A nanobody against an ACT domain-containing protein from Persicobacter

This site on an ACT domain-containing protein from Persicobacter mixes two kinds of chemistry. A hydrophobic loop lies near a helix whose nonpolar residues are interspersed with lysines and arginines, so a binder has to cover greasy surface while accommodating positive charge. None of the nanobodies described here has been made or assayed, and all structures and effects on binding are computed.

Target sequence: MEKQFWITLFTDEGDNTLKSITDTFLSQEINIQQMSAKESLIPSLMQYDILVNLNPSAIKALQKGLSKLNTVHKALSYEPKEKSSSNTREKIKVALKAVVRKKQMIPMLSAS

Starting nanobody: QVQLVESGGGLVQAGGSLRLSCAASGSNSRLDVVGWYRQAPGKQRDFLAVILFDGTTLYADSVKGRFTISRDNAKNTAYLQMNSLKVEDTAVYYCAAGLEGDFTPHYWGQGTQVTVSS

The two are predicted to dock like this:
């Protein structure tokens, strides 16, 4: 019972992030149907949108694994029919706001 | 379907102030996140400030305390108040916004020149 799912990730920039994401998909033997990686409006923050075909239990495991990556701040999954729904838009806004609040609260720790 | 238009740029002496506006037009669109950026000749585009739908803001360290981003949702407009301007603030200033649920820069203004003279 496989379904299509979108995964939205808010991440740090850099090749290490892309590598970590793709390694996670490879290690779980999951095919990516579509992937975009774009700079967001927030500095040093990337937005990934990834389309996969998985059963519902496998998407939860994948989302949890992606959330554990050091450079991934938030991971959300939803079905394509939900992508434009107000419920999904609100979840994504909450996730973005959480990332922005972290950036506001983290001073430059390099002042040692 | 959204068009962004910057205004308020110009020539100003160091220490002066300018207020930039970014007006959005287009049916069926609301700005969720608006950012301000600038680019000087021969340099990469710099992030300045961003404001979320609820007024939450984030600033680049280089402008924090001197620049203030704000928005008027009824007018679908964002503003950048720039105080204590320096010669190094000379650049073309851009606003940008994303589609709903996609916080990447889908819409850019054409830019407004700000020139700070000594």
């Amino acid at each position: 019972m496989e379904k299509q799912f979108w995964i939205t990730l808010f991440t740090d920039e850099g090749d290490n992030t892309l590598k970590s994401i793709t390694d996670t998909f490879l290690s779980q033997e999951i095919n990516i149907q579509q992937m975009s990686a774009k700079e967001s409006l927030i500095p040093s923050l990337m937005q990934y949108d990834i389309l996969v075909n998985l059963n519902p239990s496998a998407i939860k495991a994948l989302q949890k694994g992606l959330s554990k990556l050091n450079t991934v701040h938030k991971a959300l999954s939803y079905e394509p029919k939900e992508k434009s729904s107000s419920n999904t838009r609100e979840k994504i806004k909450v996730a973005l706001k959480a990332v922005v609040r972290k950036k506001q609260m983290i001073p430059m720790l390099s002042a040692s | 379907q959204v068009q962004l238009v910057e205004s308020g740029g110009g020539l100003v002496q160091a220490g002066g102030s300018l207020r930039l506006s970014c007006a959005a037009s287009g049916s069926n669109s609301r700005l969720d996140v608006v950012g301000w950026y600038r680019q000087a000749p021969g340099k990469q585009r710099d992030f300045l400030a961003v404001i979320l739908f609820d007024g939450t803001t984030l600033y680049a360290d280089s402008v924090k305390g001197r620049f203030t981003i704000s928005r008027d949702n009824a007018k679908n407009t964002a503003y950048l108040q720039m105080n204590s301007l320096k010669v190094e603030d000379t650049a073309v200033y851009y606003c940008a916004a994303g589609l709903e649920g996609d916080f990447t820069p889908h819409y850019w203004g054409q830019g407004t020149q700000v020139t700070v003279s000594s």

Numbering is sequential along each chain, not by an antibody scheme. At the start, the binder's V33, Y37, F47 and V50 surround the target's L41–P43 loop. Binder L52, F53, L58 and F103 lie against the helix, and binder D32, D54 and E100 form salt bridges with target K93, K97 and R89, respectively. Each step mutates the working design, the best so far, and is compared with it.

The first step, V50D/T104V, is predicted to weaken binding greatly. Binder V50 in CDR2 rests against target I42, and T104 in CDR3 against target K38 and Q47. The variant has no reliable pose, so its contacts are unknown, but burying a carboxylate beside an isoleucine is a plausible cost.

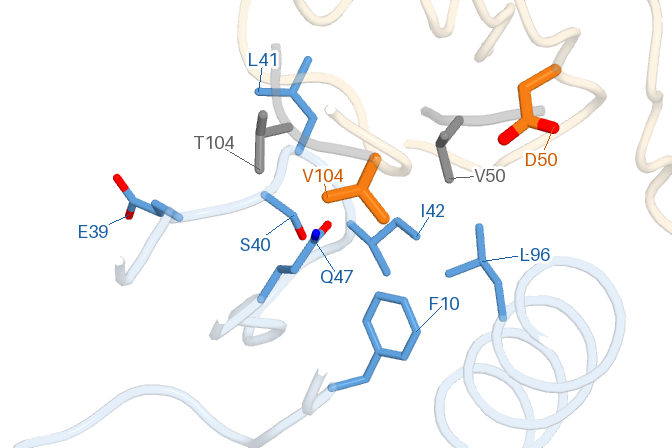
V50D and T104V near target L41, I42 and Q47, with old side chains gray, new ones orange and target residues blue. Each close-up shows one of several predicted models, with close polar atoms joined by dashes; the text counts only contacts that most of the models share.

With G98L/D102S, both in CDR3, predicted binding is about unchanged. The leucine only grazes target L41, as the glycine did, and the serine loses the aspartate's faint contact with target K38 and Q47. The pose shifts: binder H106 and F103 reach target L41 and K83, while F103's hydrogen bonds and E100's salt bridge disappear. Gains and losses may cancel, and the working design stays.

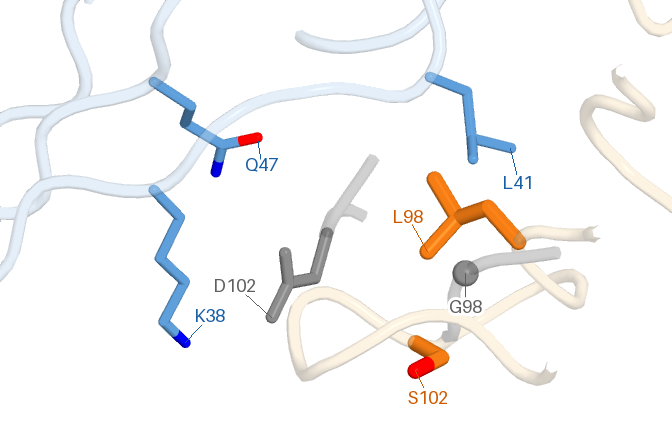
G98L and D102S with target K38, L41 and Q47.

D32E/T56N is expected to give a weaker binder. In CDR1, the longer glutamate loses the aspartate's salt bridge to target K93, and binder F103 also leaves that lysine. Keeping a charge evidently need not keep its geometry. In CDR2, the asparagine brushes less of the helix than the threonine did and could share the blame.

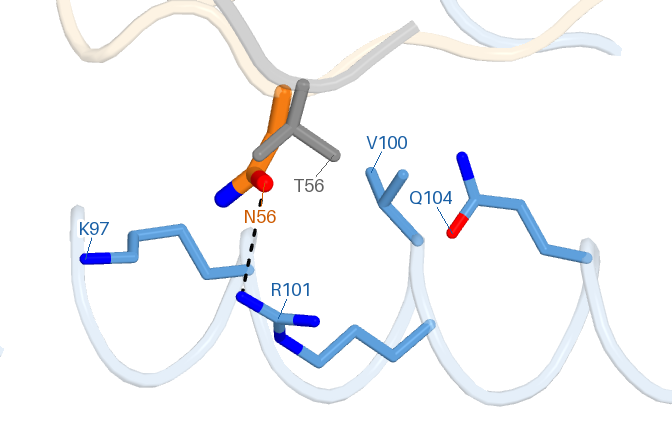
T56N beside target K97, V100, R101 and Q104.

The L58E/D102E variant is predicted to bind much more weakly. Binder L58 in CDR2 spans target P43, K103 and Q104, whereas D102 is peripheral. No dependable pose emerges. Losing a leucine that links loop and helix seems the likelier cause, even with a lysine nearby for the glutamate, though the mutations are not separated.

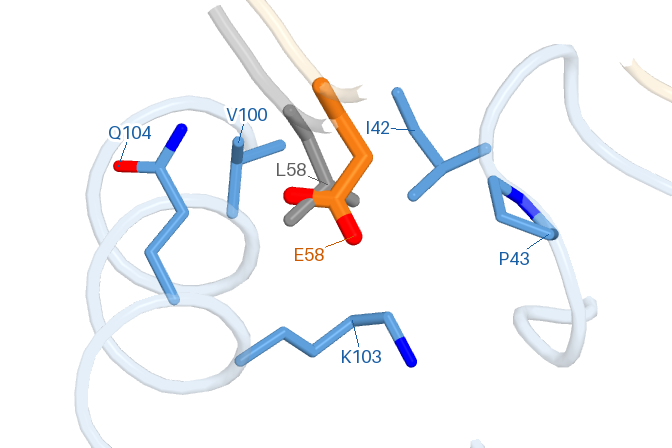
L58E among target I42, P43, V100, K103 and Q104.

F53Y/T56G, in CDR2, is predicted to weaken binding. The phenylalanine lies against target K93, but the more polar tyrosine scarcely reaches it, and glycine gives up the threonine's light contact with the helix. Binder L52 gains target L96, apparently too little to offset these losses and that of E100's salt bridge to target R89.

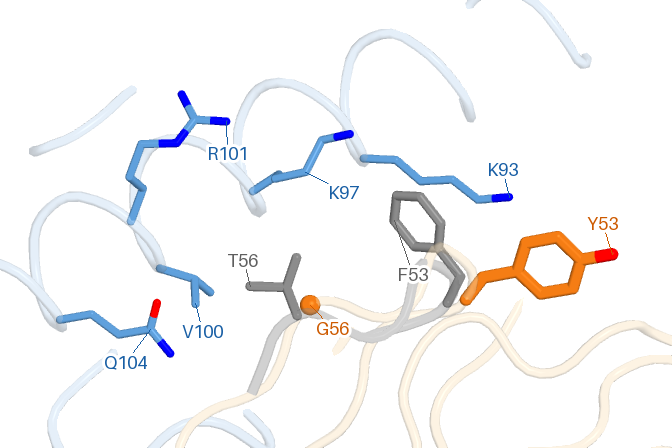
F53Y and T56G along target K93, K97, V100, R101 and Q104.

V50R/G101M is expected to be a far weaker binder. The methionine replaces a CDR3 glycine that skims target Q47 and I92, and the arginine replaces the valine beside target I42. The complex cannot be modelled with confidence. Both charges have now fared badly at binder position 50, which suggests a nonpolar site, although the methionine may also crowd the helix.

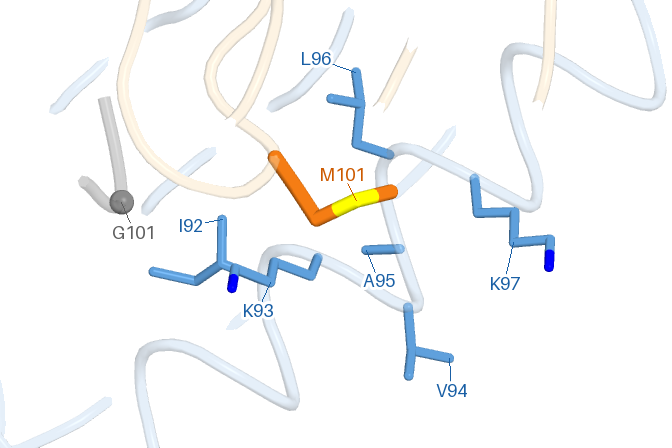
G101M near target I92, K93, L96 and K97, with the variant laid onto the earlier design's pose.

With D32T/V50F, the nanobody is predicted to bind more weakly. The phenylalanine extends the valine's contact with target I42 to L41 and V100, but the threonine loses the salt bridge to target K93 and finds nothing in its place. Either that loss outweighs the added packing or the ring fits poorly.

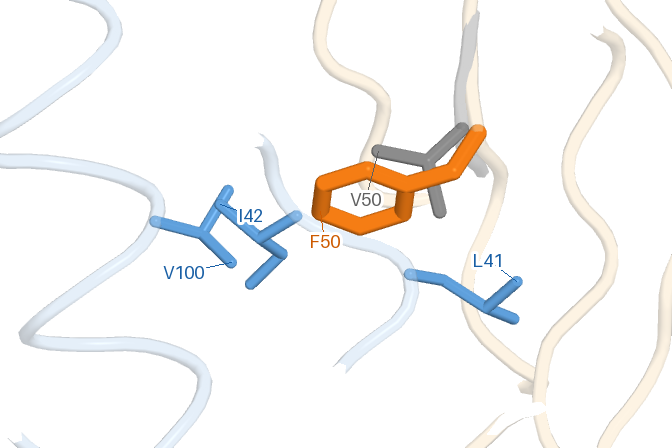
V50F with target L41, I42 and V100.

V33R/T104V leaves predicted binding much as it was, and is not kept. The CDR1 arginine holds target L41 and adds L96, while the valine loses the threonine's contacts with target K38 and Q47. Binder Y37 and V50 lose packing against the loop, and E100 switches from target R89 to K93. Since T104V is tolerated here, V50D becomes the main suspect in the first step.

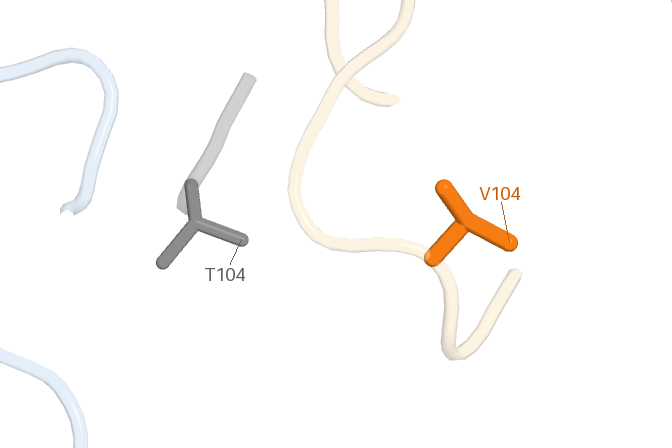
T104V, with the old binder laid onto the new pose and no target residue close enough to draw.

A97F/G101N, in CDR3, is expected to be neither stronger nor weaker. The phenylalanine remains as marginal to target L41 as the alanine. Unlike the glycine, the asparagine lies against target R89 and I92 and makes hydrogen bonds to Q47 and the K83 backbone, while binder F103 loses target K93. Added contacts bring no evident gain, and the pair is set aside.

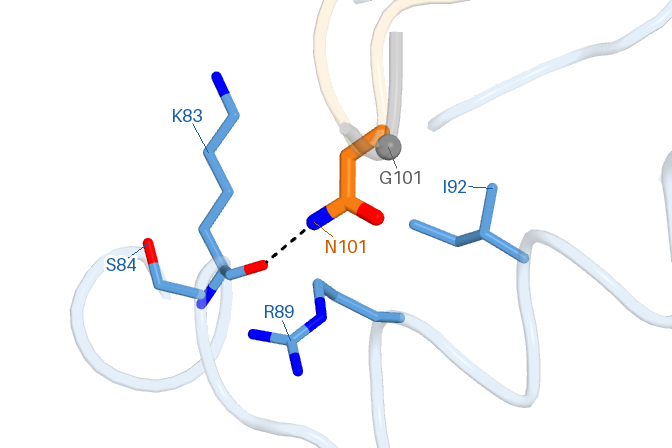
G101N among target K83, S84, R89 and I92.

G98D/H106P is predicted to strengthen binding and becomes the working design. The histidine only brushed target K38, whereas the proline sits against L41 and may also stiffen CDR3. The aspartate, like the glycine, hardly meets target L41. The pose shifts, bringing binder L52 to target L96 and F103 to K83, though F103 loses its backbone hydrogen bond with L41. Binder E100 leaves target R89 and takes over the K93 salt bridge from D32. Neither mutation can be credited alone.

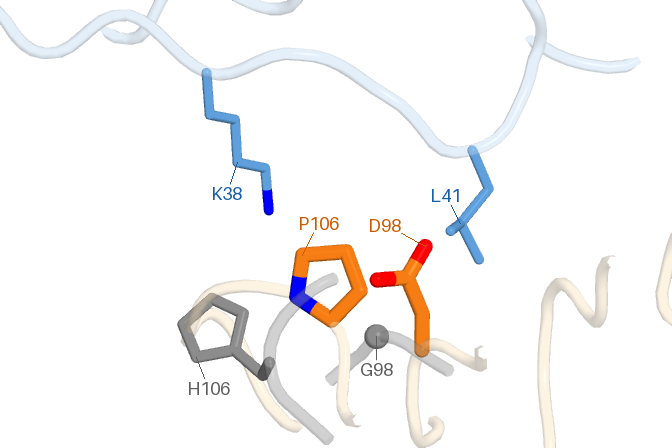
G98D and H106P with target K38 and L41.

For G35Y/D54S, the prediction is much weaker binding. The CDR1 tyrosine gains packing against target L41, but the serine abandons the salt bridge to target K97. In a shifted pose, binder D32 pairs with target K93 and K97, while V33, V50 and L52 lose their respective holds on target L41, I42 and L96. The bulky ring may be wedging the hydrophobic surfaces apart, and the lost charge may add to the cost.

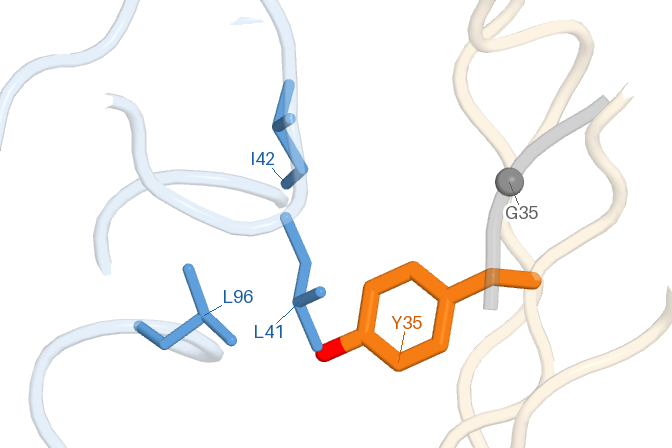
G35Y beside target L41, I42 and L96.

D54E/G101S is predicted to bind about as tightly as the working design, which is retained. The glutamate preserves both the packing and the salt bridge with target K97, so this position seems to accept either acid. The serine loses only a fleeting contact with target R89, and binder T56 settles against target V100.

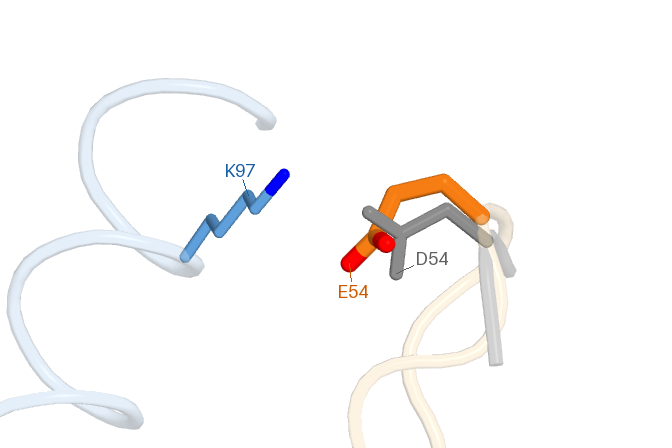
D54E next to target K97.

T56D/P105D is expected to produce a weaker binder. Position 56 trades light contacts with target K97, V100 and Q104 for a salt bridge to R101, while CDR3 position 105 stays at the fringe of target K38. An exposed ion pair may be worth little in water, and removing the proline may loosen the loop. The contacts alone do not explain the decline.

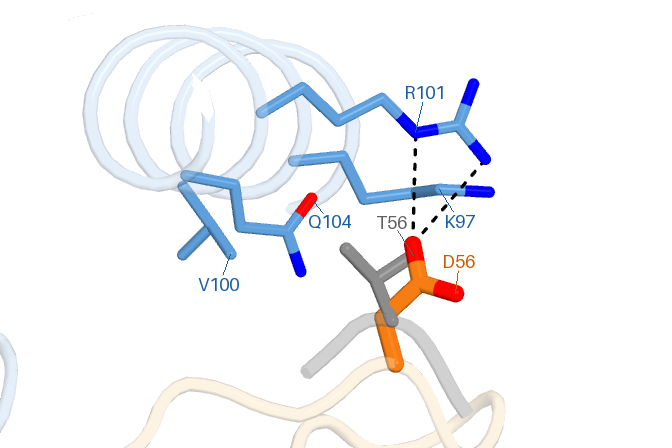
T56D with target K97, V100, R101 and Q104.

T57S/T104G is predicted to bind more tightly, and both mutations are carried forward. The CDR2 serine keeps the threonine's backbone hydrogen bond to target Q104. Binder T104 had little contact with target K38, but the backbones of G104 and F103 now both hydrogen-bond to it, perhaps because glycine lets CDR3 approach more closely. Binder V50 also gains target L41, and T56 gains V100.

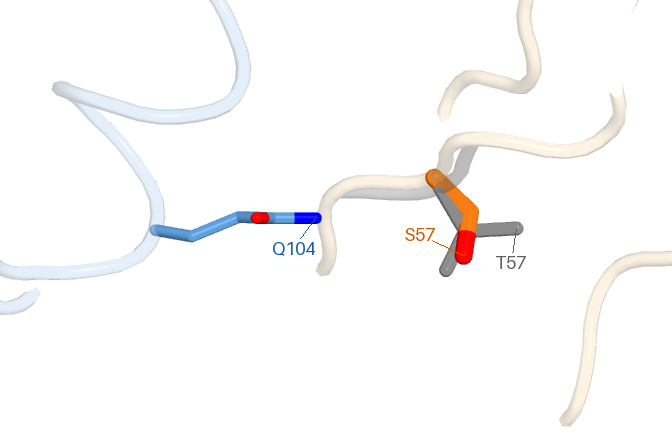
T57S next to target Q104.

D98P/F103Y is predicted to weaken binding. The proline reaches target L41 better than the aspartate does. The tyrosine keeps target I92, but exchanges K83 for L96 and moves its backbone hydrogen bond from K38 to Q47. Binder D32 regains its salt bridge to target K93, yet G104 loses K38 and V50 loses L41. Either mutation could be disturbing the CDR3 arrangement of the previous step.

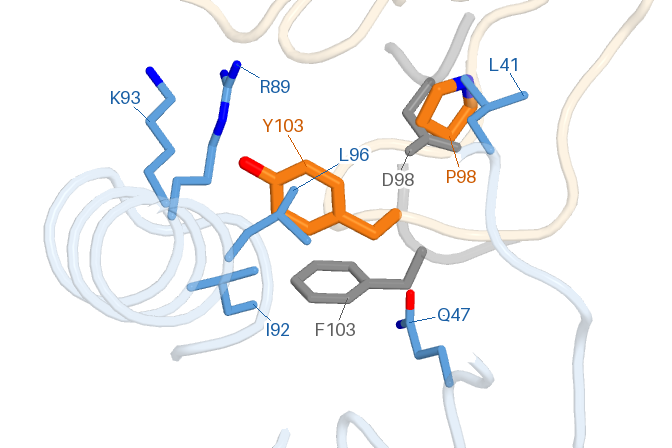
D98P and F103Y near target L41, Q47, I92 and L96, with the old binder laid onto the new pose.

A96D/P106I is expected to be a much weaker binder. Both CDR3 positions face target L41, the alanine loosely and the proline closely. With no trustworthy pose, the cause is uncertain: the aspartate may bury a charge beside the leucine, and the isoleucine may undo a bend set by proline.

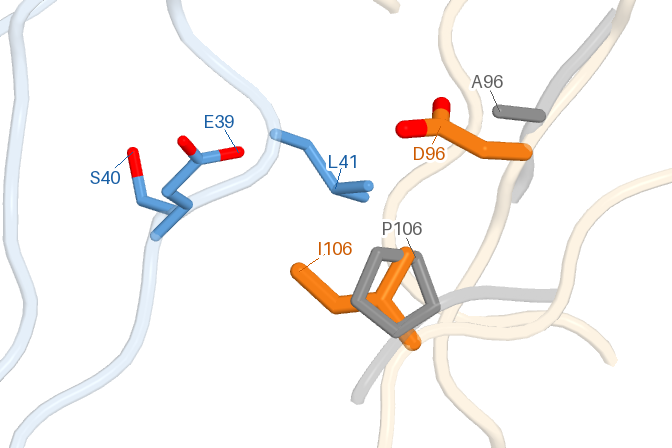
A96D and P106I with target E39, S40 and L41.

With D32L/V33I, binding is predicted to strengthen, giving a new working design. Binder D32 was by now making little contact with target K93, whereas leucine lies against both K93 and L96. The isoleucine extends the valine's contact with target L41 to I42 and L96. Binder V50 loses target L41 and F103 loses its hydrogen bond to K38, but CDR1 now covers more nonpolar surface. Unlike in the earlier mutations at position 32, there is no salt bridge to sacrifice, because binder E100 supplies it.

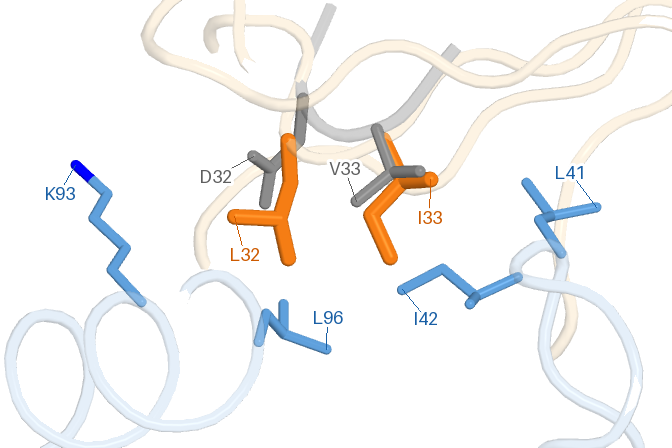
D32L and V33I with target L41, I42, K93 and L96.

The best design overall carries D32L/V33I/T57S/G98D/T104G/H106P and is predicted to bind far more tightly than the starting nanobody. In its confidently modelled interface, binder D98 forms a salt bridge with target K38, and framework residues D46, A60, D61 and S62 meet the target's P107–A111 tail.

Final nanobody: QVQLVESGGGLVQAGGSLRLSCAASGSNSRLLIVGWYRQAPGKQRDFLAVILFDGTSLYADSVKGRFTISRDNAKNTAYLQMNSLKVEDTAVYYCAADLEGDFGPPYWGQGTQVTVSS

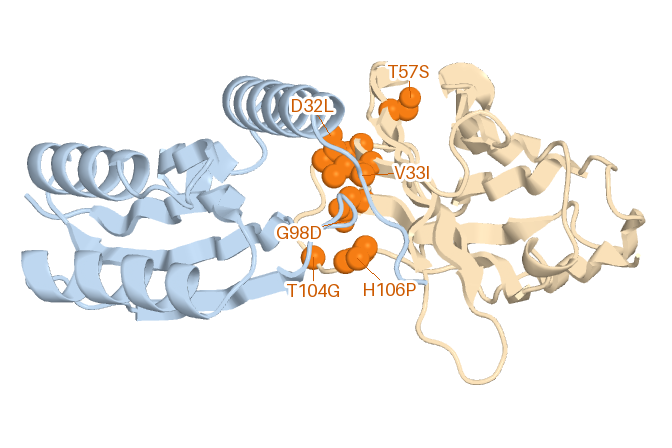
The whole final complex, with the target pale blue, the binder pale orange and side chains that differ from the start as orange spheres.

The predictions favor a binder that covers the target's L41, I42, P43 and L96 with fitted nonpolar side chains: leucine at binder positions 32, 52 and 58, isoleucine at 33, valine at 50 and proline at 106, supported by Y37 and F47. They favor keeping binder F53 and F103 against the helix, acids at 54 and 100 for target K97 and K93, and glycine at 104, whose backbone meets target K38. They disfavor charge at binder positions 50, 58 and 96, bulk at 35, and replacing T56 with asparagine, glycine or aspartate. Because every mutation came with a partner, these preferences are inferences, and the best supported is to keep position 50 uncharged.